User: The target is phosphoribosylglycinamide formyltransferase from Actinomycetota.

Target sequence: MAFTAKQRASMLDTMRAIALALPEATEELTWGEHINFRVRKKIFCFPGDGDELTVKADPEERVALLGDPRVSPAPYLARGGWVRVQLTSPVDWDEVRELIHTSYRLIAPKKLAAQVE

Starting minibinder: MSEEERQKEVLKRAIKILARYVEDKESKEILATLETDPDANVGKIMVSIADIVPDEEIMEKVYEVEEKAPEEEKAEEKLEELEEKVEEEIRKRQ

The predicted pose of the binder on its target:
């Protein structure tokens, strides 16, 4: 069963809590269209409507991640190592946190990335 | 023309400028795809450009174009600055 709009809004708020706790992270609704999270202008996460997310994957982990049927190469962004992850019930928020943190560490300046596990 | 359409046209102009700068065939093909795809949104365009363009000063100008795109006169100014920087880098190759 798919998530309801109310559930997706709550999931999006959880993603916000994770992403915006990262050093200098900001939320932007670029041109009024799609929420994205940035550090120093660079996007590190697209949270969609809350039931999926698009992030840059660790090159050493990307092949294993793509073995999960919920994970696919991100359209237009696959060459850069980005993956699209569908969330399914029950959501593993520790897994989501790690995906967001990894993308942040790959994108952020090294001094900021070093502050994040 | 809607505000979204104007903003996208500004990015398409930036993509055309960057297409002169990037040298490898694959990067040129990616930029051409981004320029013509009606489903590509600004965020994905910006991530794709950042993955292609290695020069931080050129990328800084691209981010300025993105930021000022809603303001027609400022968008023109930032596109001119981007083009000037790209031309400068192309000249250094000679």

All structures and binding outcomes here are predictions, with no measurements behind them. What does the binder mutation Gln7Glu do?

Reply: Predicted affinity decreases. Either side chain in helix 1 rests against target Trp31, but binder Glu66 loses its backbone hydrogen bond to that tryptophan. A negative charge may sit poorly beside the aromatic ring.

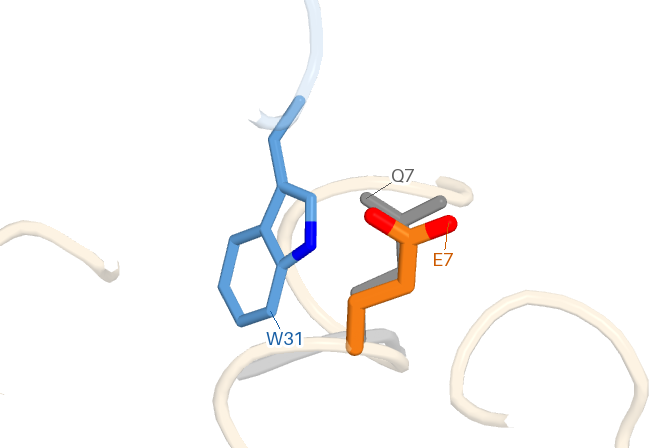
Gln7Glu beside target Trp31, with the old side chain gray, the new one orange and the target blue. Each close-up shows one of several predicted models, with close polar atoms joined by dashes; the description keeps to bonds found in a majority of the models.

User: What about Val42Asn in helix 3?

Reply: It is a far poorer predicted binder, with no reliable placement on the target. Val42 lies against target Thr30 and Trp31, a patch that probably suits a nonpolar side chain better than an amide.

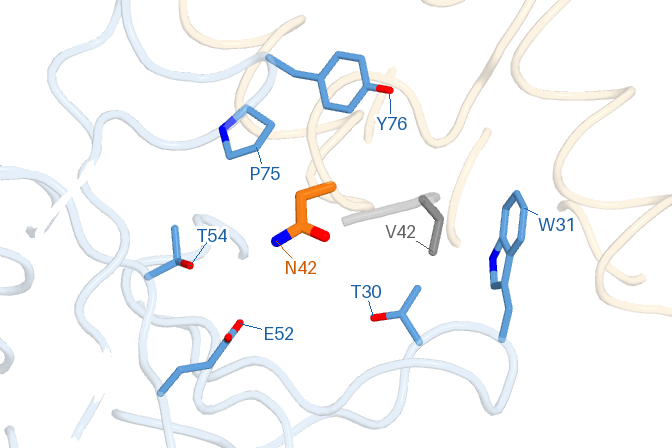
Val42Asn overlaid on the earlier pose, with target residues including Thr30 and Trp31.

User: And Asp37Thr, in the loop before that helix?

Reply: Predicted affinity is about the same, so the starting design remains the running best. Threonine still touches target Tyr76 but gives up aspartate's hydrogen bond to it. New contacts may compensate: binder Ile30 meets target Arg79, and binder Lys44 meets target Phe46.

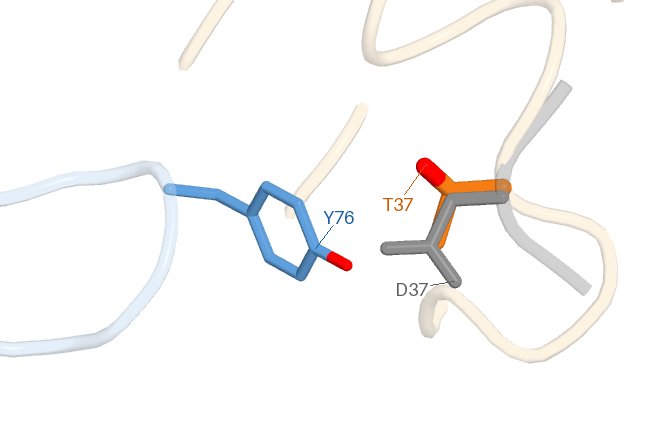
Asp37Thr beside target Tyr76.

User: How does Asp37Val compare with the running best?

Reply: It is computed to be roughly neutral. Valine's side chain cannot hydrogen-bond, yet it stays against target Tyr76, and the same contacts appear elsewhere as with threonine. The hydrogen bond seems dispensable.

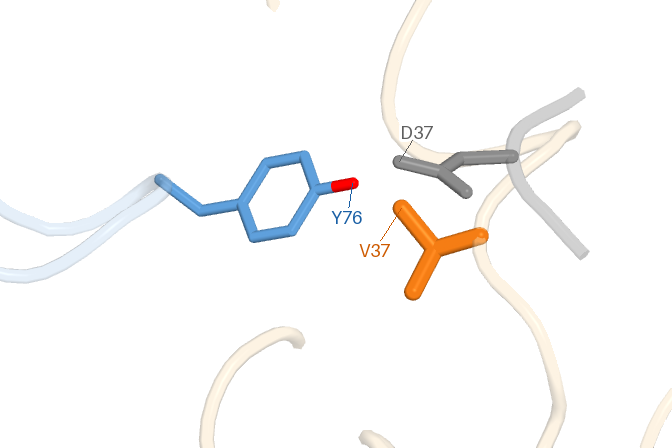
Asp37Val next to target Tyr76.

User: What if Glu4Arg and Ala69Trp come together?

Reply: The pair is predicted to bind more weakly. Binder Arg4 turns a like-charge encounter with target Glu33 into a salt bridge, and binder Trp69 keeps alanine's contact with target Trp31. That target residue also gains contacts with binder Val10 and Met46 and a hydrogen bond from binder Gln7, but loses its backbone bond with binder Glu66. The loss may outweigh the gains, though neither mutation can be singled out.

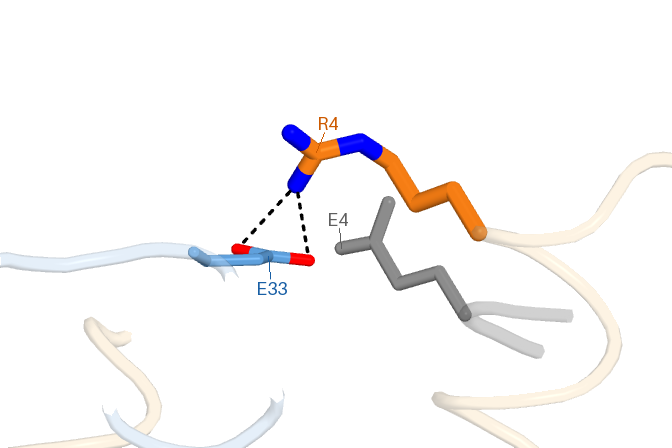
Glu4Arg near target Glu33.

User: And Ala69Val alone, in helix 4?

Reply: This is computed to be unfavorable. Valine touches target Trp31 just as alanine does, so the contacts do not explain the drop.

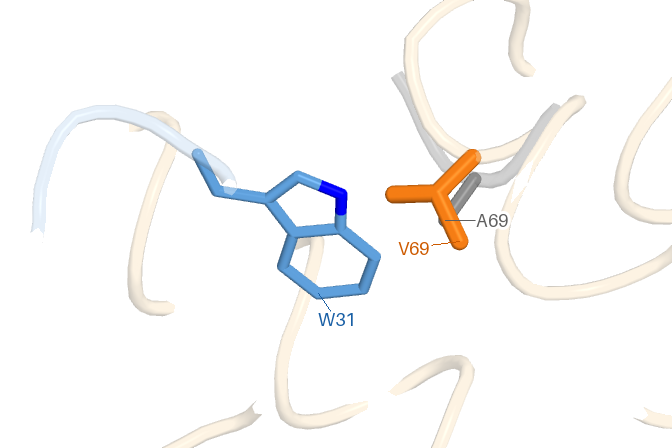
Ala69Val beside target Trp31.

User: What happens with Gly43Glu plus Tyr63Lys?

Reply: Predicted affinity decreases sharply, and the binding position becomes uncertain. Binder Gly43 only grazes target Ile43 and Phe46, while binder Tyr63 leans on target Lys41. Glutamate might crowd the first site, or lysine might be repelled at the second; this step cannot separate them.

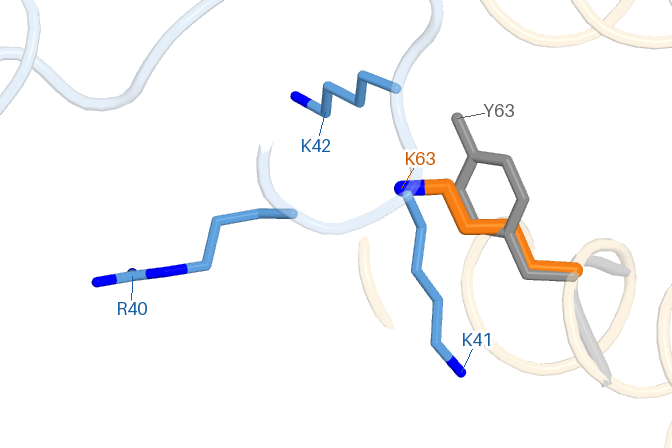
Tyr63Lys overlaid on the earlier pose, near target Arg40, Lys41 and Lys42.

User: What does Gly43Pro do?

Reply: It makes a poorer predicted binder, even though proline reaches target His34 and Phe46 and binder Asp51 gains a hydrogen bond to target Trp82. These contacts do not account for the result; proline's rigid backbone may strain helix 3.

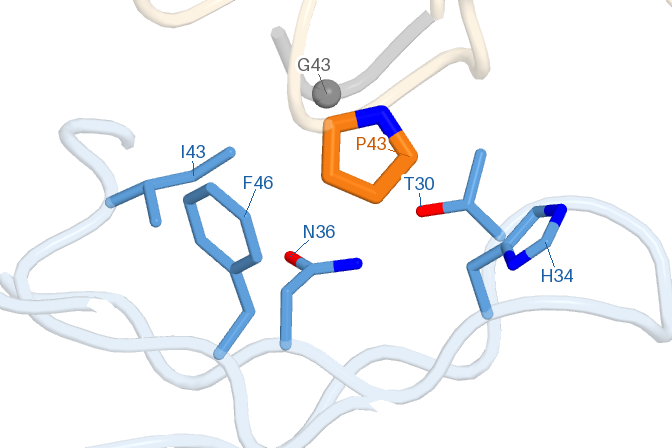
Gly43Pro among target His34, Asn36, Ile43 and Phe46.

User: How about Val47Arg with Glu66Gln?

Reply: The design is much less likely to bind, by the model, and forms no convincing complex. Binder Val47 nestles among target Ile43, Phe46, Leu77 and Trp82, an unpromising place for a long, charged arginine. Glutamine also removes the charge behind binder Glu66's salt bridge to target Arg38. Either change could be responsible.

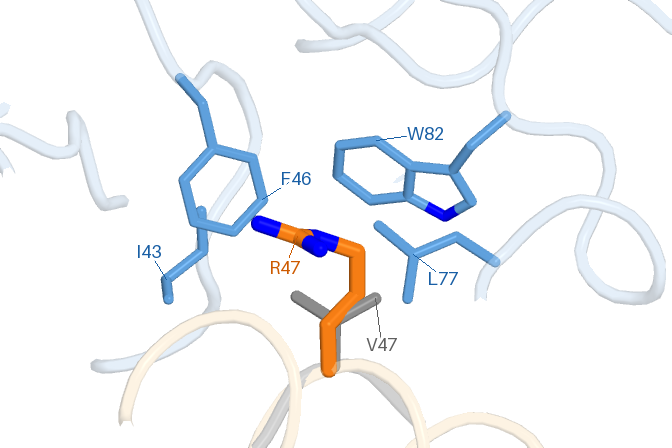
Val47Arg overlaid on the earlier pose, among target Ile43, Phe46, Leu77 and Trp82.

User: And Gln7Met with Glu66Tyr?

Reply: Binding is predicted to be far weaker, with no dependable bound arrangement. Both original residues engage target Trp31, and tyrosine cannot replace glutamate's salt bridge to target Arg38. Each mutation's share is unknown.

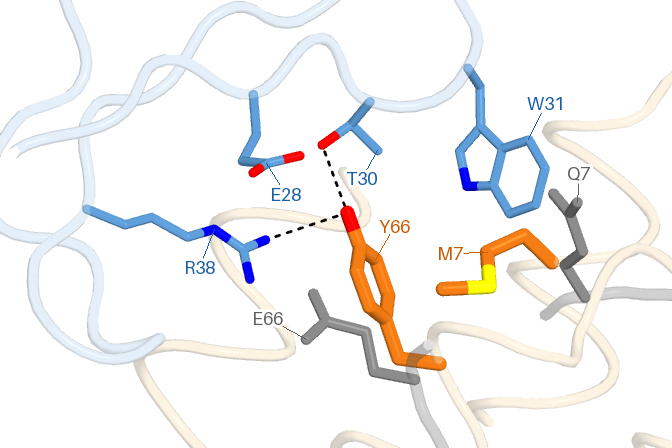
Gln7Met and Glu66Tyr with target Glu28, Thr30, Trp31 and Arg38.

User: What about Glu66Phe by itself?

Reply: Predicted affinity decreases. The backbone hydrogen bond to target Trp31 survives, but the salt bridge to target Arg38 goes. Binder Ile30 and Lys44 pick up target Arg79 and Phe46, respectively, without making up the difference, which suggests that the charge pair matters.

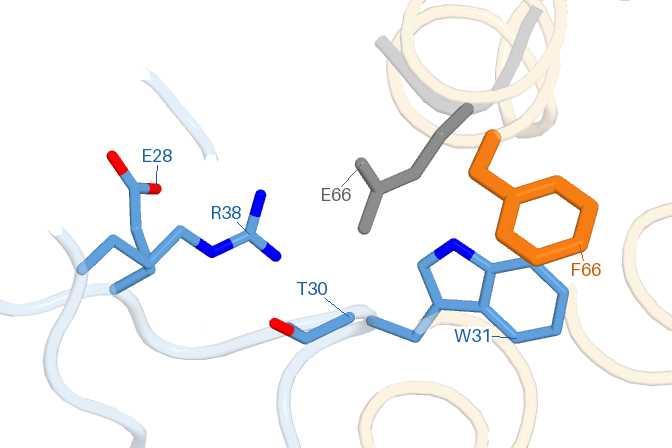
Glu66Phe near target Trp31 and Arg38.

User: And Leu11Phe together with Glu66Asp?

Reply: The combination is computed to be strongly unfavorable. The shorter aspartate keeps the bridge to target Arg38 but loses the backbone bond to target Trp31. Binder Phe11 touches that tryptophan as leucine does, while binder Lys8 gains contact with it and binder Ala69 loses contact. The fit around the ring may be disturbed by either mutation.

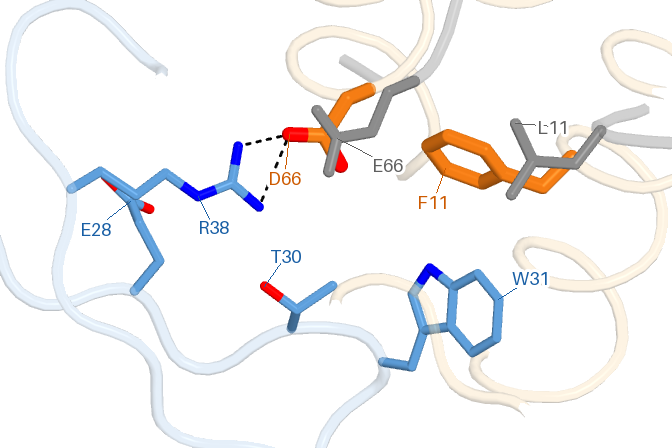
Leu11Phe and Glu66Asp near target Trp31 and Arg38.

User: What does Asp37Ser give?

Reply: Predicted binding is essentially unchanged. Serine touches target Tyr76 without the hydrogen bond, binder Ala40 joins it there, and binder Ile30 reaches target Arg79. This loop position appears to tolerate various small side chains.

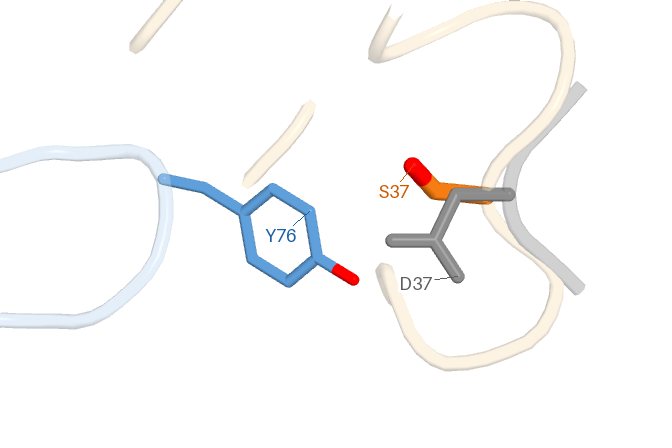
Asp37Ser beside target Tyr76.

User: How does Asp51Ile in helix 3 fare?

Reply: It is a much poorer predicted binder, which the model cannot place with confidence. Aspartate only brushes target Lys56, Gly80 and Trp82, but a branched hydrocarbon may be a bad substitute for an acid near that lysine.

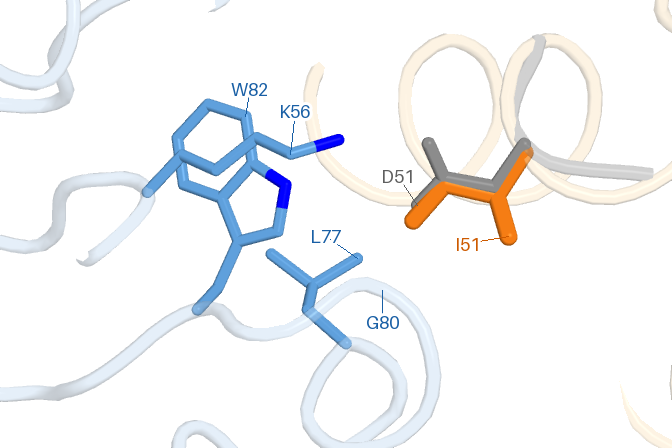
Asp51Ile overlaid on the earlier pose, near target Lys56, Leu77, Gly80 and Trp82.

User: And Glu26Asp in helix 2?

Reply: Predicted affinity holds about level, leaving the starting design as the running best. The shorter acid nearly loses touch with target Arg79, while binder Ile30 comes into contact with it, perhaps compensating.

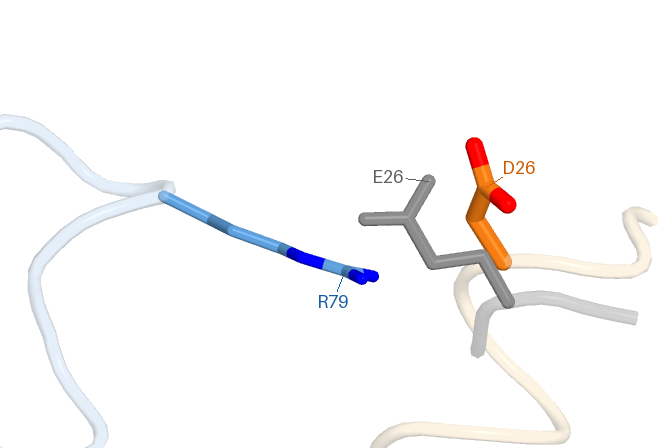
Glu26Asp near target Arg79.

User: What about Gly43Asp with Asp51Glu?

Reply: Predicted affinity increases, and this becomes the running best. Where glycine makes little contact, binder Asp43 hydrogen-bonds to target Asn36 and rests on target Phe46. Binder Glu51, one carbon longer than aspartate, forms a salt bridge with target Lys56, lies against target Gly80 and Trp82, and hydrogen-bonds to the latter.

Elsewhere, target His34 trades its contact with binder Asn41 for contact and a hydrogen bond with binder Glu4, and binder Lys8 meets target Trp31. Both new acids seem to reach polar partners, but neither earns the credit alone.

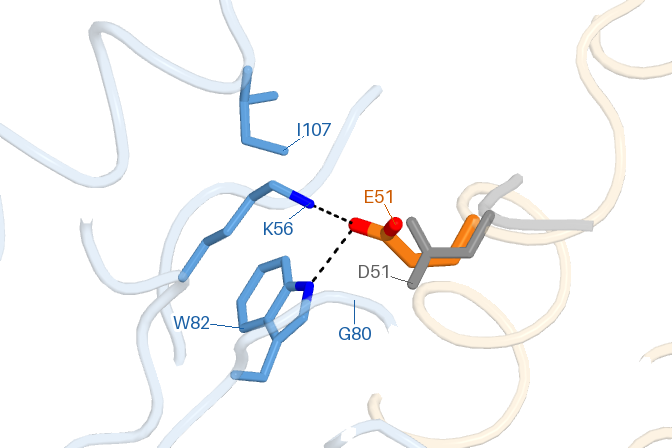
Asp51Glu with target Lys56, Gly80, Trp82 and Ile107.

User: What does Lys44Tyr do on that background?

Reply: It is predicted to bind more tightly and is carried forward. In the previous running best, binder Lys44 touches only target Tyr76. Tyrosine spreads across target Phe46, Pro75, Tyr76 and Leu77 and hydrogen-bonds to target Arg84, while binder Ala40 also meets target Tyr76. A ring tipped with a hydroxyl plausibly suits this nonpolar patch with its charged edge.

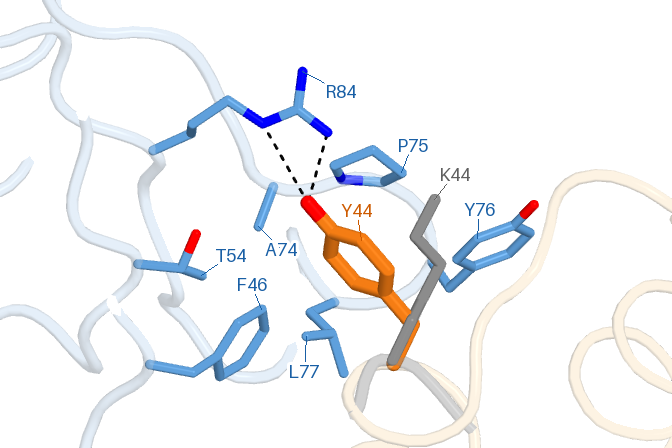
Lys44Tyr among target Phe46, Pro75, Tyr76, Leu77 and Arg84.

User: And Tyr44Glu?

Reply: Predicted affinity barely moves, so the running best keeps tyrosine. Glutamate lets go of target Pro75 and Leu77, but retains target Phe46 and Tyr76 and forms a salt bridge with target Arg84. Charge pairing may offset the lost packing.

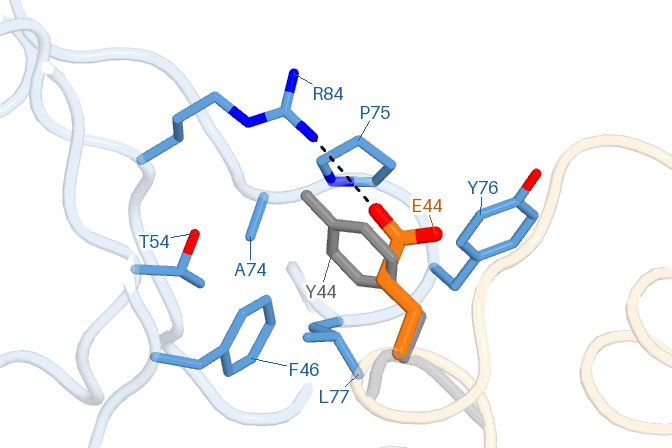
Tyr44Glu among target Phe46, Pro75, Tyr76, Leu77 and Arg84.

User: Which design is best overall, and what does this target want from a binder?

Reply: The best carries Gly43Asp, Lys44Tyr and Asp51Glu, and is a far better predicted binder than the start.

Its sequence: MSEEERQKEVLKRAIKILARYVEDKESKEILATLETDPDANVDYIMVSIAEIVPDEEIMEKVYEVEEKAPEEEKAEEKLEELEEKVEEEIRKRQ

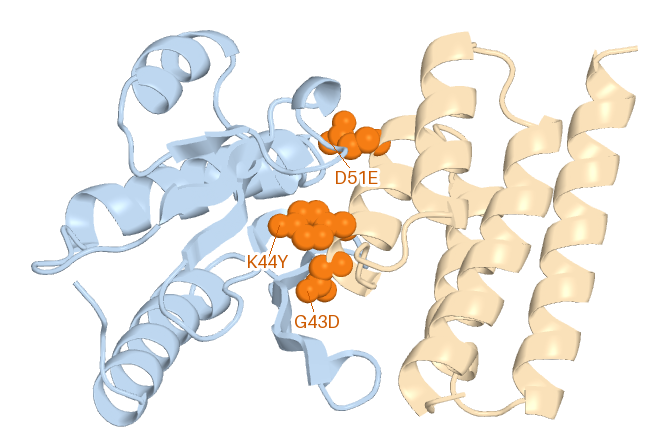
The whole complex, with the target pale blue, the binder pale orange and the side chains from Gly43Asp, Lys44Tyr and Asp51Glu as orange spheres.

The predictions favor a helix 3 that combines nonpolar packing with well-placed polar groups. Binder Val42 covers target Thr30 and Trp31, and binder Val47 sits in the hydrophobic patch around target Phe46 and Trp82. Binder Asp43 and Glu51, favored as a pair, reach target Asn36 and Lys56. At binder position 44, tyrosine or glutamate can both pack and engage target Arg84.

They also favor keeping binder Gln7, Leu11 and Ala69 around target Trp31, with binder Glu66 supplying both a backbone hydrogen bond there and a salt bridge to target Arg38. Binder position 37 accepts several small residues, and position 26 takes either acid.

On the binder, the predictions argue against an acid at 7, a polar amide at 42, proline at 43, isoleucine at 51, an aromatic at 66 and extra bulk at 69. Arginine at 47, glutamate at 43 and lysine at 63 are also suspect, though each appears only alongside another mutation.